Engineer: An exposed phenylalanine marks the binding site on our target, a DUF4325 domain-containing protein from Methanobrevibacter. The binder is an 85-residue minibinder.

Target sequence: MKTIIIKDLINHSLESNFAAYELFDVINQCPEEDIIIDFTDVTFISRSFAQAYFSKKIKCGKNINEINLSGEAKDFFNTIRRNFE

Starting binder: NPLRRKPKTREELERYARLLERYGKEAEAGIRELEREGLELTEDDKREYFEGVRESPLIGESEAQIRRYVRFGKAYLRRRALRRQ

Structure prediction before any mutation:
Amino acid sequence: MKTIIIKDLINHSLESNFAAYELFDVINQCPEEDIIIDFTDVTFISRSFAQAYFSKKIKCGKNINEINLSGEAKDFFNTIRRNFE
Amino acid sequence: NPLRRKPKTREELERYARLLERYGKEAEAGIRELEREGLELTEDDKREYFEGVRESPLIGESEAQIRRYVRFGKAYLRRRALRRQ
């Protein structure tokens, strides 16, 4: 199991699809099949990030779980998630 | 409701085509700059970058926002290439 703290890897503000590309580069380089993405202190998620994130997630094949997302960012992220289910 | 906007006109579509061509050339120039710096970029790297720039929302985006995505993608390519070396 691998935990990635996305604020430390990227930023507290997830502004672009390229941030999701970078996150999945790291995920795909991990040997672990169980990945936790820790959204602690993330304050903003752009639509382009969220769409790229879920597009990459459905193709990844690893077991990826998101934790510690809260507030408006959580609601928005879950809204976008539904488009990929 | 953002979906209440009028359909794209021919002029809007042609403007977006010109913007995409212009920023595609800027993205190409960015790739050549990275290669001149000695970074090795694969064809997959280049394809993902161009696709990421094209996936930025075009309707309602300013030139400044599109230029930001070109810069974000170039920075992403640089970091990706450096991680491989």
């Amino acid at each position: 199991m691998k935990t990635i703290i996305i604020k430390d890897l990227i930023n507290h503000s997830l502004e672009s699809n390229f941030a999701a590309y970078e996150l999945f580069d790291v995920i795909n380089q991990c040997p672990e099949e169980d990945i936790i993405i820790d959204f602690t202190d993330v304050t903003f998620i752009s639509r382009s990030f969220a769409q790229a994130y879920f597009s990459k997630k459905i193709k990844c094949g690893k077991n990826i779980n998101e934790i510690n997302l809260s507030g408006e960012a959580k609601d928005f992220f879950n809204t976008i998630r539904r488009n990929f289910e | 409701n953002p979906l209440r906007r009028k359909p794209k006109t021919r002029e809007e579509l042609e403007r977006y085509a010109r913007l995409l061509e212009r920023y595609g050339k800027e993205a190409e120039a960015g790739i050549r700059e990275l290669e001149r710096e000695g970074l090795e970029l694969t064809e997959d790297d280049k394809r993902e970058y161009f696709e990421g720039v094209r996936e930025s929302p075009l309707i309602g985006e300013s030139e400044a926002q599109i230029r930001r995505y070109v810069r974000f993608g170039k920075a992403y390519l640089r970091r990706r290439a450096l991680r491989r070396q």

Analyst: Every structure and outcome here is computed, not measured, with each design judged at its predicted interface.

Engineer: The start is our working design, and all swaps are in the binder. Label Y49->K + R79->E as a gain, a loss or neutral for binding.

Analyst: A large predicted loss, with no reliable placement on the target. Binder Y49, on helix 2, rests against target F18, and binder R79, on helix 3, forms a salt bridge with target E22. Lysine removes an aromatic partner and glutamate sets acid against acid, so either could be responsible.

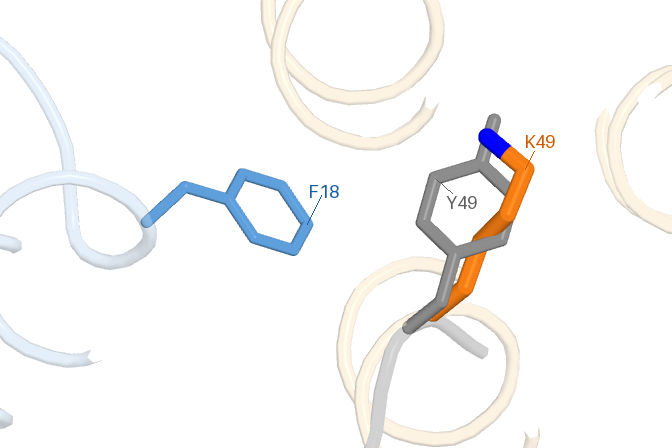
Y49->K overlaid on the earlier pose near target F18, with the old side chain gray, the new one orange and the target blue. In every panel, a dashed line is a polar contact in that particular model; the text follows the consensus of the predictions, so the two can differ.

Engineer: Is the binder improved by Y76->M + R79->K?

Analyst: It appears not; predicted binding is far worse, and the bound arrangement is uncertain. Binder Y76, on helix 3, lies across target F18, Y21, E22 and D25 and hydrogen-bonds to D25. Methionine has neither ring nor hydroxyl, while lysine keeps the charge at 79, so I suspect the methionine.

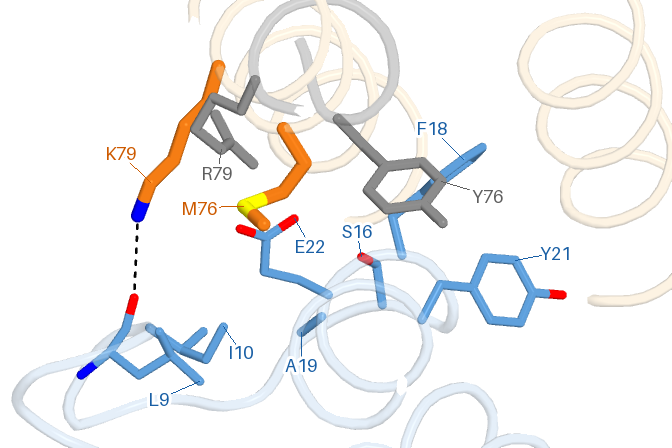
Y76->M + R79->K, with target residues including F18, Y21 and E22.

Engineer: Assess whether E48->L + R80->N is likely to gain or lose affinity.

Analyst: It is expected to lose a great deal, and no dependable complex emerges. Binder E48, on helix 2, sits near the like charge of target D25, but also touches target Y21 and pairs with target K56. Leucine would remove the attraction along with the repulsion. Asparagine also gives up binder R80's salt bridge to target D25.

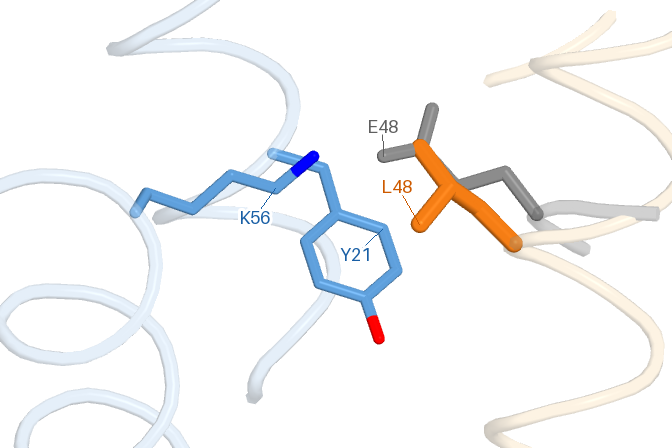
E48->L overlaid on the earlier pose, beside target Y21 and K56.

Engineer: Would Y49->W + Y76->N bind better or worse than the working design?

Analyst: Far worse in the prediction, which cannot settle where the binder sits. Tryptophan keeps a ring available for target F18, though a bulkier one. Asparagine is probably too small to cover the target surface under binder Y76. The effects cannot be separated here.

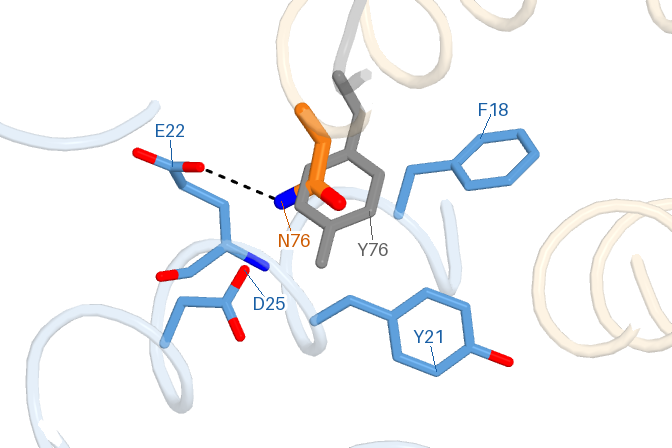
Y76->N beside target F18, Y21, E22 and D25.

Engineer: Does R5->Y + Y76->W outperform the working design?

Analyst: Yes, by a large predicted margin, and it becomes the working design. Binder W76 lies against target F18, Y21 and E22 and retains the hydrogen bond to D25, while binder F72 gains contact with target F18. Loop position 5 has no lasting target contact before or after. That points to tryptophan, with its broad ring and NH donor, although the swap is not isolated.

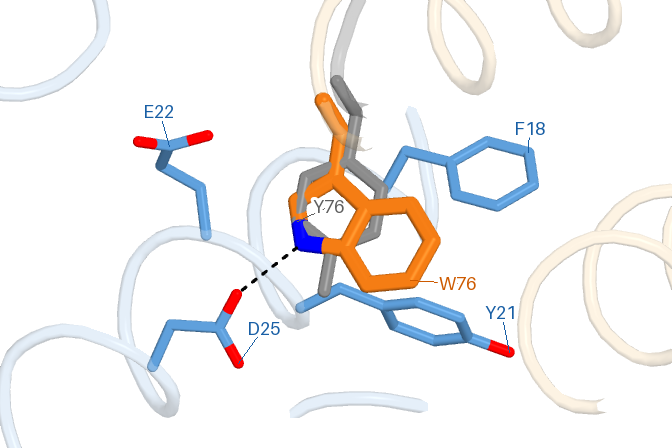
Y76->W beside target F18, Y21, E22 and D25.

Engineer: Should I expect G52->F + G73->L to leave binding intact, or change it?

Analyst: Expect a large change for the worse, with no trustworthy bound structure. Binder G52, on helix 2, makes a backbone hydrogen bond to target N17, and binder G73, on helix 3, grazes target F18. Glycine lets helices approach closely, so bulky replacements may simply not fit.

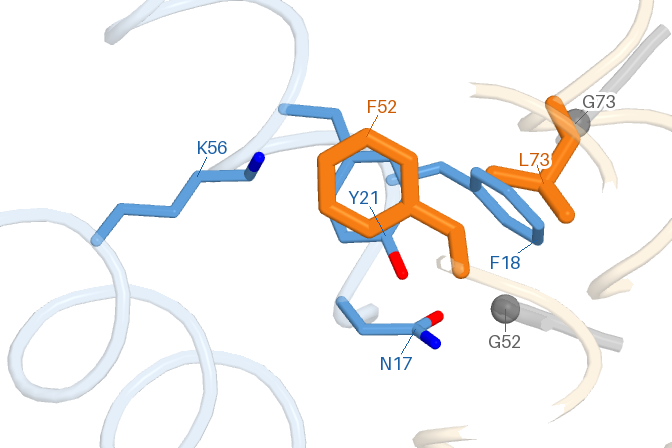
G52->F + G73->L overlaid on the earlier pose, near target N17, F18, Y21 and K56.

Engineer: How would you label P2->N + W76->I: gain, loss or neutral?

Analyst: A large predicted loss, leaving the binder's position unresolved. Binder P2 is a loop residue without a steady target partner, so position 76 is the likelier cause. Isoleucine is hydrophobic, but offers neither tryptophan's flat face nor a donor for target D25.

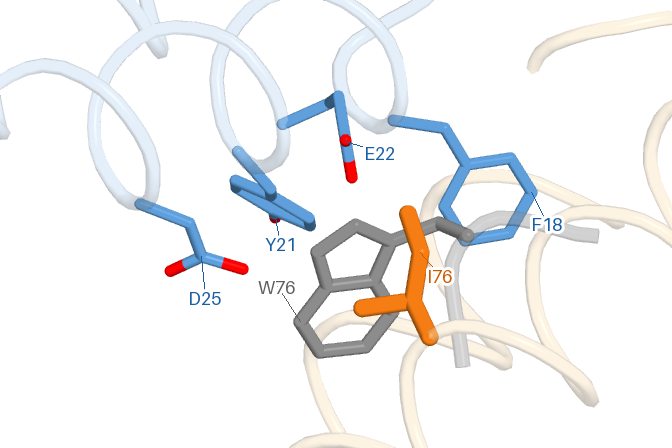
W76->I beside target F18, Y21, E22 and D25.

Engineer: Is the binder improved by R4->K + Y69->D?

Analyst: It appears so; predicted binding improves, and both swaps carry forward. On helix 3, binder Y69 touches target S16 and hydrogen-bonds to target S48 and the E15 backbone. The shorter aspartate instead hydrogen-bonds to target S16 and touches F18. Binder G52 and E55 gain hydrogen bonds to target Y21, and E55 also to target N17, while binder E48 leaves target Y21 and K56, and binder F72 leaves target F18. Loop position 4 stays off the interface, so the aspartate may be letting the binder reseat.

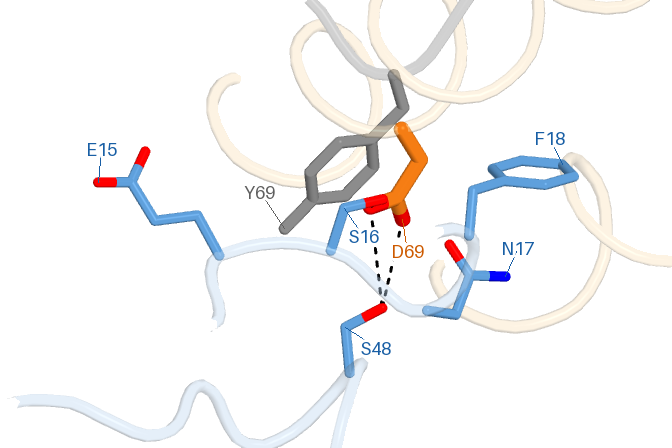
Y69->D among target E15, S16, N17, F18 and S48.

Engineer: Is E51->D + Q65->F likely to gain or lose affinity?

Analyst: Likely to lose, by the prediction. On helix 3, binder Q65 hydrogen-bonds to the backbone of target E15; phenylalanine trades that for contact with target E15, F44 and S46. Either acid at binder position 51 only brushes target Y21. Binder E48 regains its partners, but binder E55 loses its hydrogen bonds to target N17 and Y21. The added contacts apparently do not repay the lost ones.

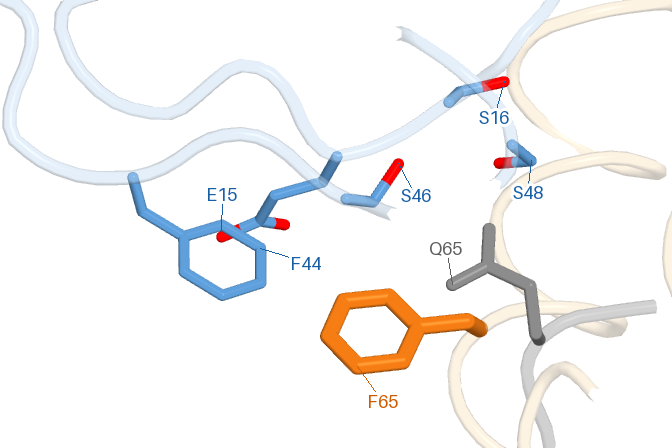
Q65->F with target residues including E15, F44 and S46.

Engineer: Would V53->F + W76->M bind better or worse than the working design?

Analyst: Far worse, as modelled. Methionine still reaches target F18, Y21 and E22, but loses the hydrogen bond to D25. On helix 2, binder V53 sits against target F18, whereas the larger phenylalanine hardly meets it. Binder G52's hydrogen bond to target Y21 also goes. Both swaps may spoil the fit.

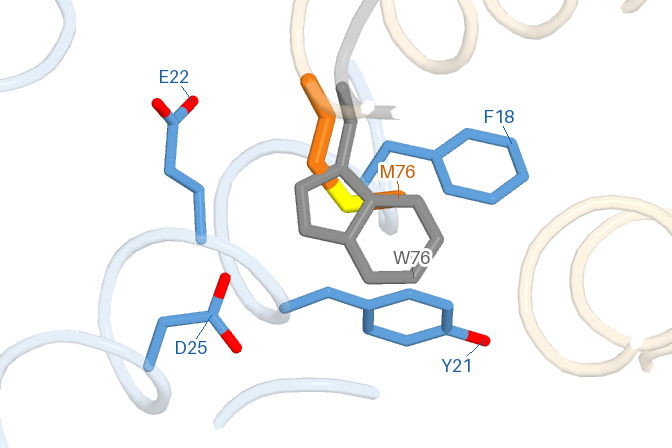
W76->M beside target F18, Y21, E22 and D25.

Engineer: Does G73->W + W76->Y outperform the working design?

Analyst: No, it is predicted to underperform badly, with no clear docking position. Tyrosine at 76 supports an interface in the starting binder, so I suspect crowding where tryptophan replaces binder G73 next to target F18. The smaller ring at 76 may add to the cost.

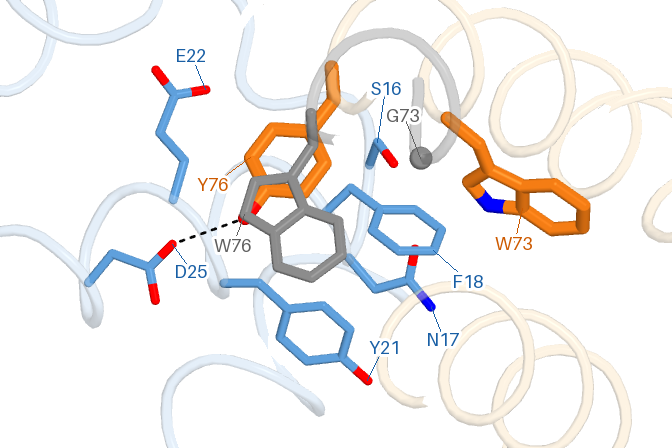
G73->W + W76->Y, with target residues including F18, Y21 and D25.

Engineer: Should I expect P57->I + E61->G to leave binding intact, or change it?

Analyst: Expect a change for the better; this becomes the working design. Binder position 57, on helix 2, has no steady target contact either way. Binder E61, in a loop, skims target R47 and S48, and glycine gives that up. Binder D69 gains contact with target S16, while binder E55 and S56 lose hydrogen bonds to target N17 and S48, respectively. These contacts do not explain the improvement.

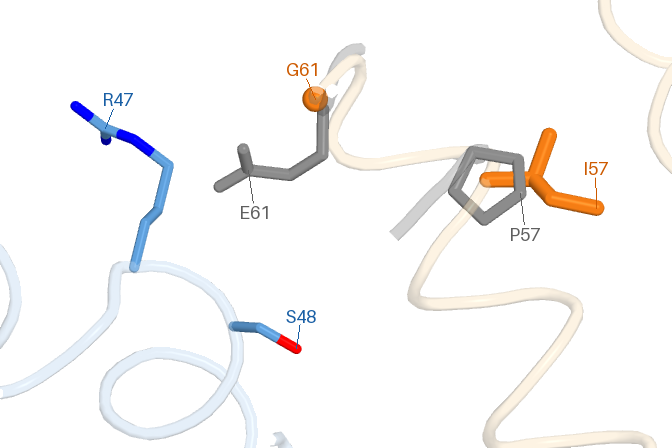
P57->I + E61->G, with target R47 and S48.

Engineer: Label R68->D + D69->K as a gain, a loss or neutral.

Analyst: A large predicted loss. Binder D69 now nestles against target S16, N17 and F18, hydrogen-bonding to target S16 and S48. Lysine is longer, cannot accept those bonds and makes only glancing contact, which plausibly explains the drop. Its neighbor on helix 3, binder R68, lightly touches target E15 and S16; aspartate there loses that contact and the charge that complements E15.

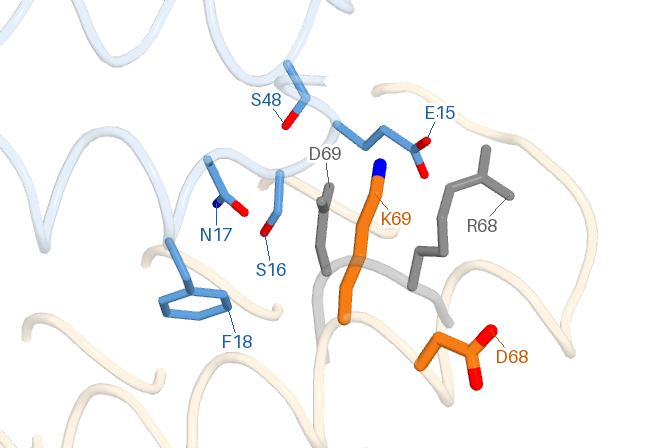
R68->D + D69->K near target E15, S16, N17, F18 and S48.

Engineer: Is the binder improved by D69->N + R83->F?

Analyst: It appears not; computed binding worsens sharply. Asparagine keeps the hydrogen bond to target S16 but loses the one to target S48, along with contact at N17 and F18. On helix 3, binder R83 forms salt bridges with target E22 and D25, which phenylalanine exchanges for contact with target Q29. Either lost charge could matter.

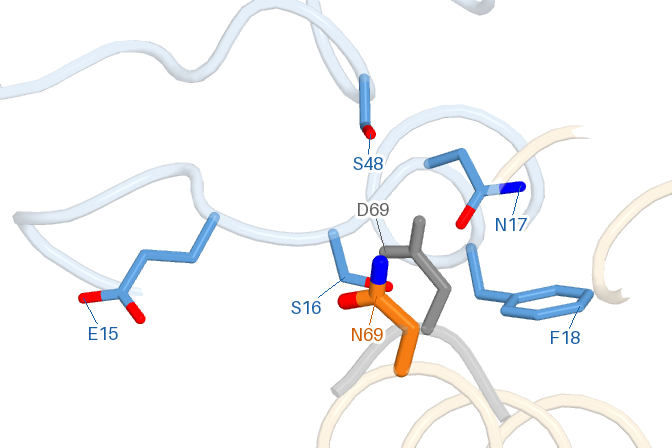
D69->N among target E15, S16, N17, F18 and S48.

Engineer: Assess whether R79->K + R80->N is likely to gain or lose affinity.

Analyst: Likely neither; predicted affinity holds, and the working design stays. Lysine preserves the salt bridge to target E22, while binder positions 80 and 83 lose theirs to target D25. Those bridges seem dispensable here. This hints that Y76->M and E48->L drive the losses in their earlier pairings with these swaps, though the surrounding sequence differs.

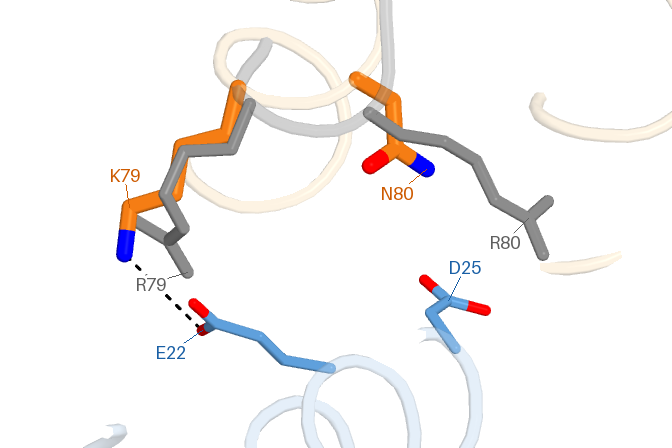
R79->K + R80->N beside target E22 and D25.

Engineer: Would Y49->R + R79->E bind better or worse than the working design?

Analyst: Worse, in the prediction. Arginine at binder position 49 still leans on target F18, though without an aromatic ring, and binder D69 loses contact with that residue. Glutamate at 79 replaces the salt bridge to target E22 with a nearby like charge. Repulsion fits both designs carrying R79->E, but each also changes binder Y49.

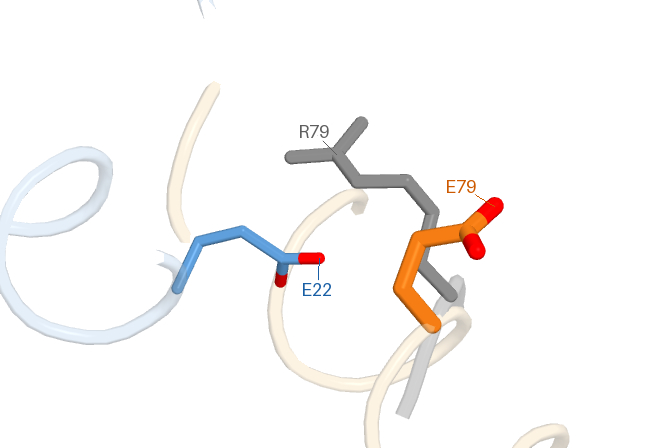
R79->E beside target E22.

Engineer: Which design ranks highest overall?

Analyst: The one carrying R4->K + R5->Y + P57->I + E61->G + Y69->D + Y76->W. It is predicted to bind far better than the start, with a confidently modelled interface.

Its sequence: NPLKYKPKTREELERYARLLERYGKEAEAGIRELEREGLELTEDDKREYFEGVRESILIGGSEAQIRRDVRFGKAWLRRRALRRQ

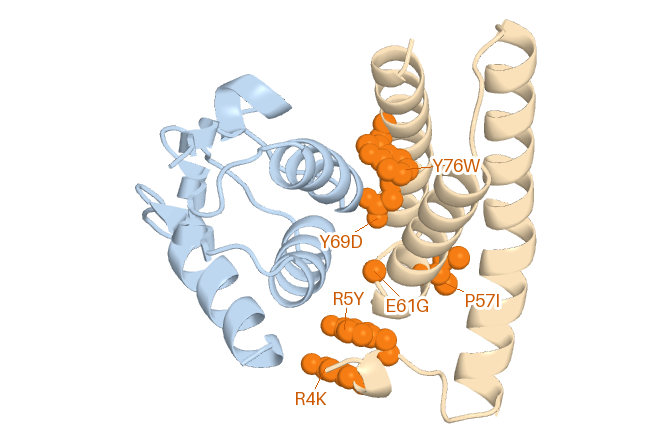
The whole final complex, with the target pale blue, the binder pale orange and side chains that differ from the start as orange spheres.

Engineer: What does this target want from a binder?

Analyst: The predictions favor a close fit around target F18 and Y21. Binder position 76 does best with tryptophan, a broad ring that also donates a hydrogen bond to target D25. Binder Y49 and V53 supply an aromatic and a compact hydrophobic partner for target F18, while glycines at 52 and 73 appear to leave the necessary room.

Around that core, they favor a short acceptor, aspartate, at binder position 69 for target S16 and S48, and glutamine at 65 for the target's E15 backbone. Positive side chains at binder positions 79 and 83 complement target E22 and D25, while binder R80 looks more replaceable.

They disfavor bulk at binder positions 52, 53 and 73, a nonaromatic residue at 76, lysine at 69 and an acid at 79. Because every design changes residues in pairs, each of these preferences remains an inference.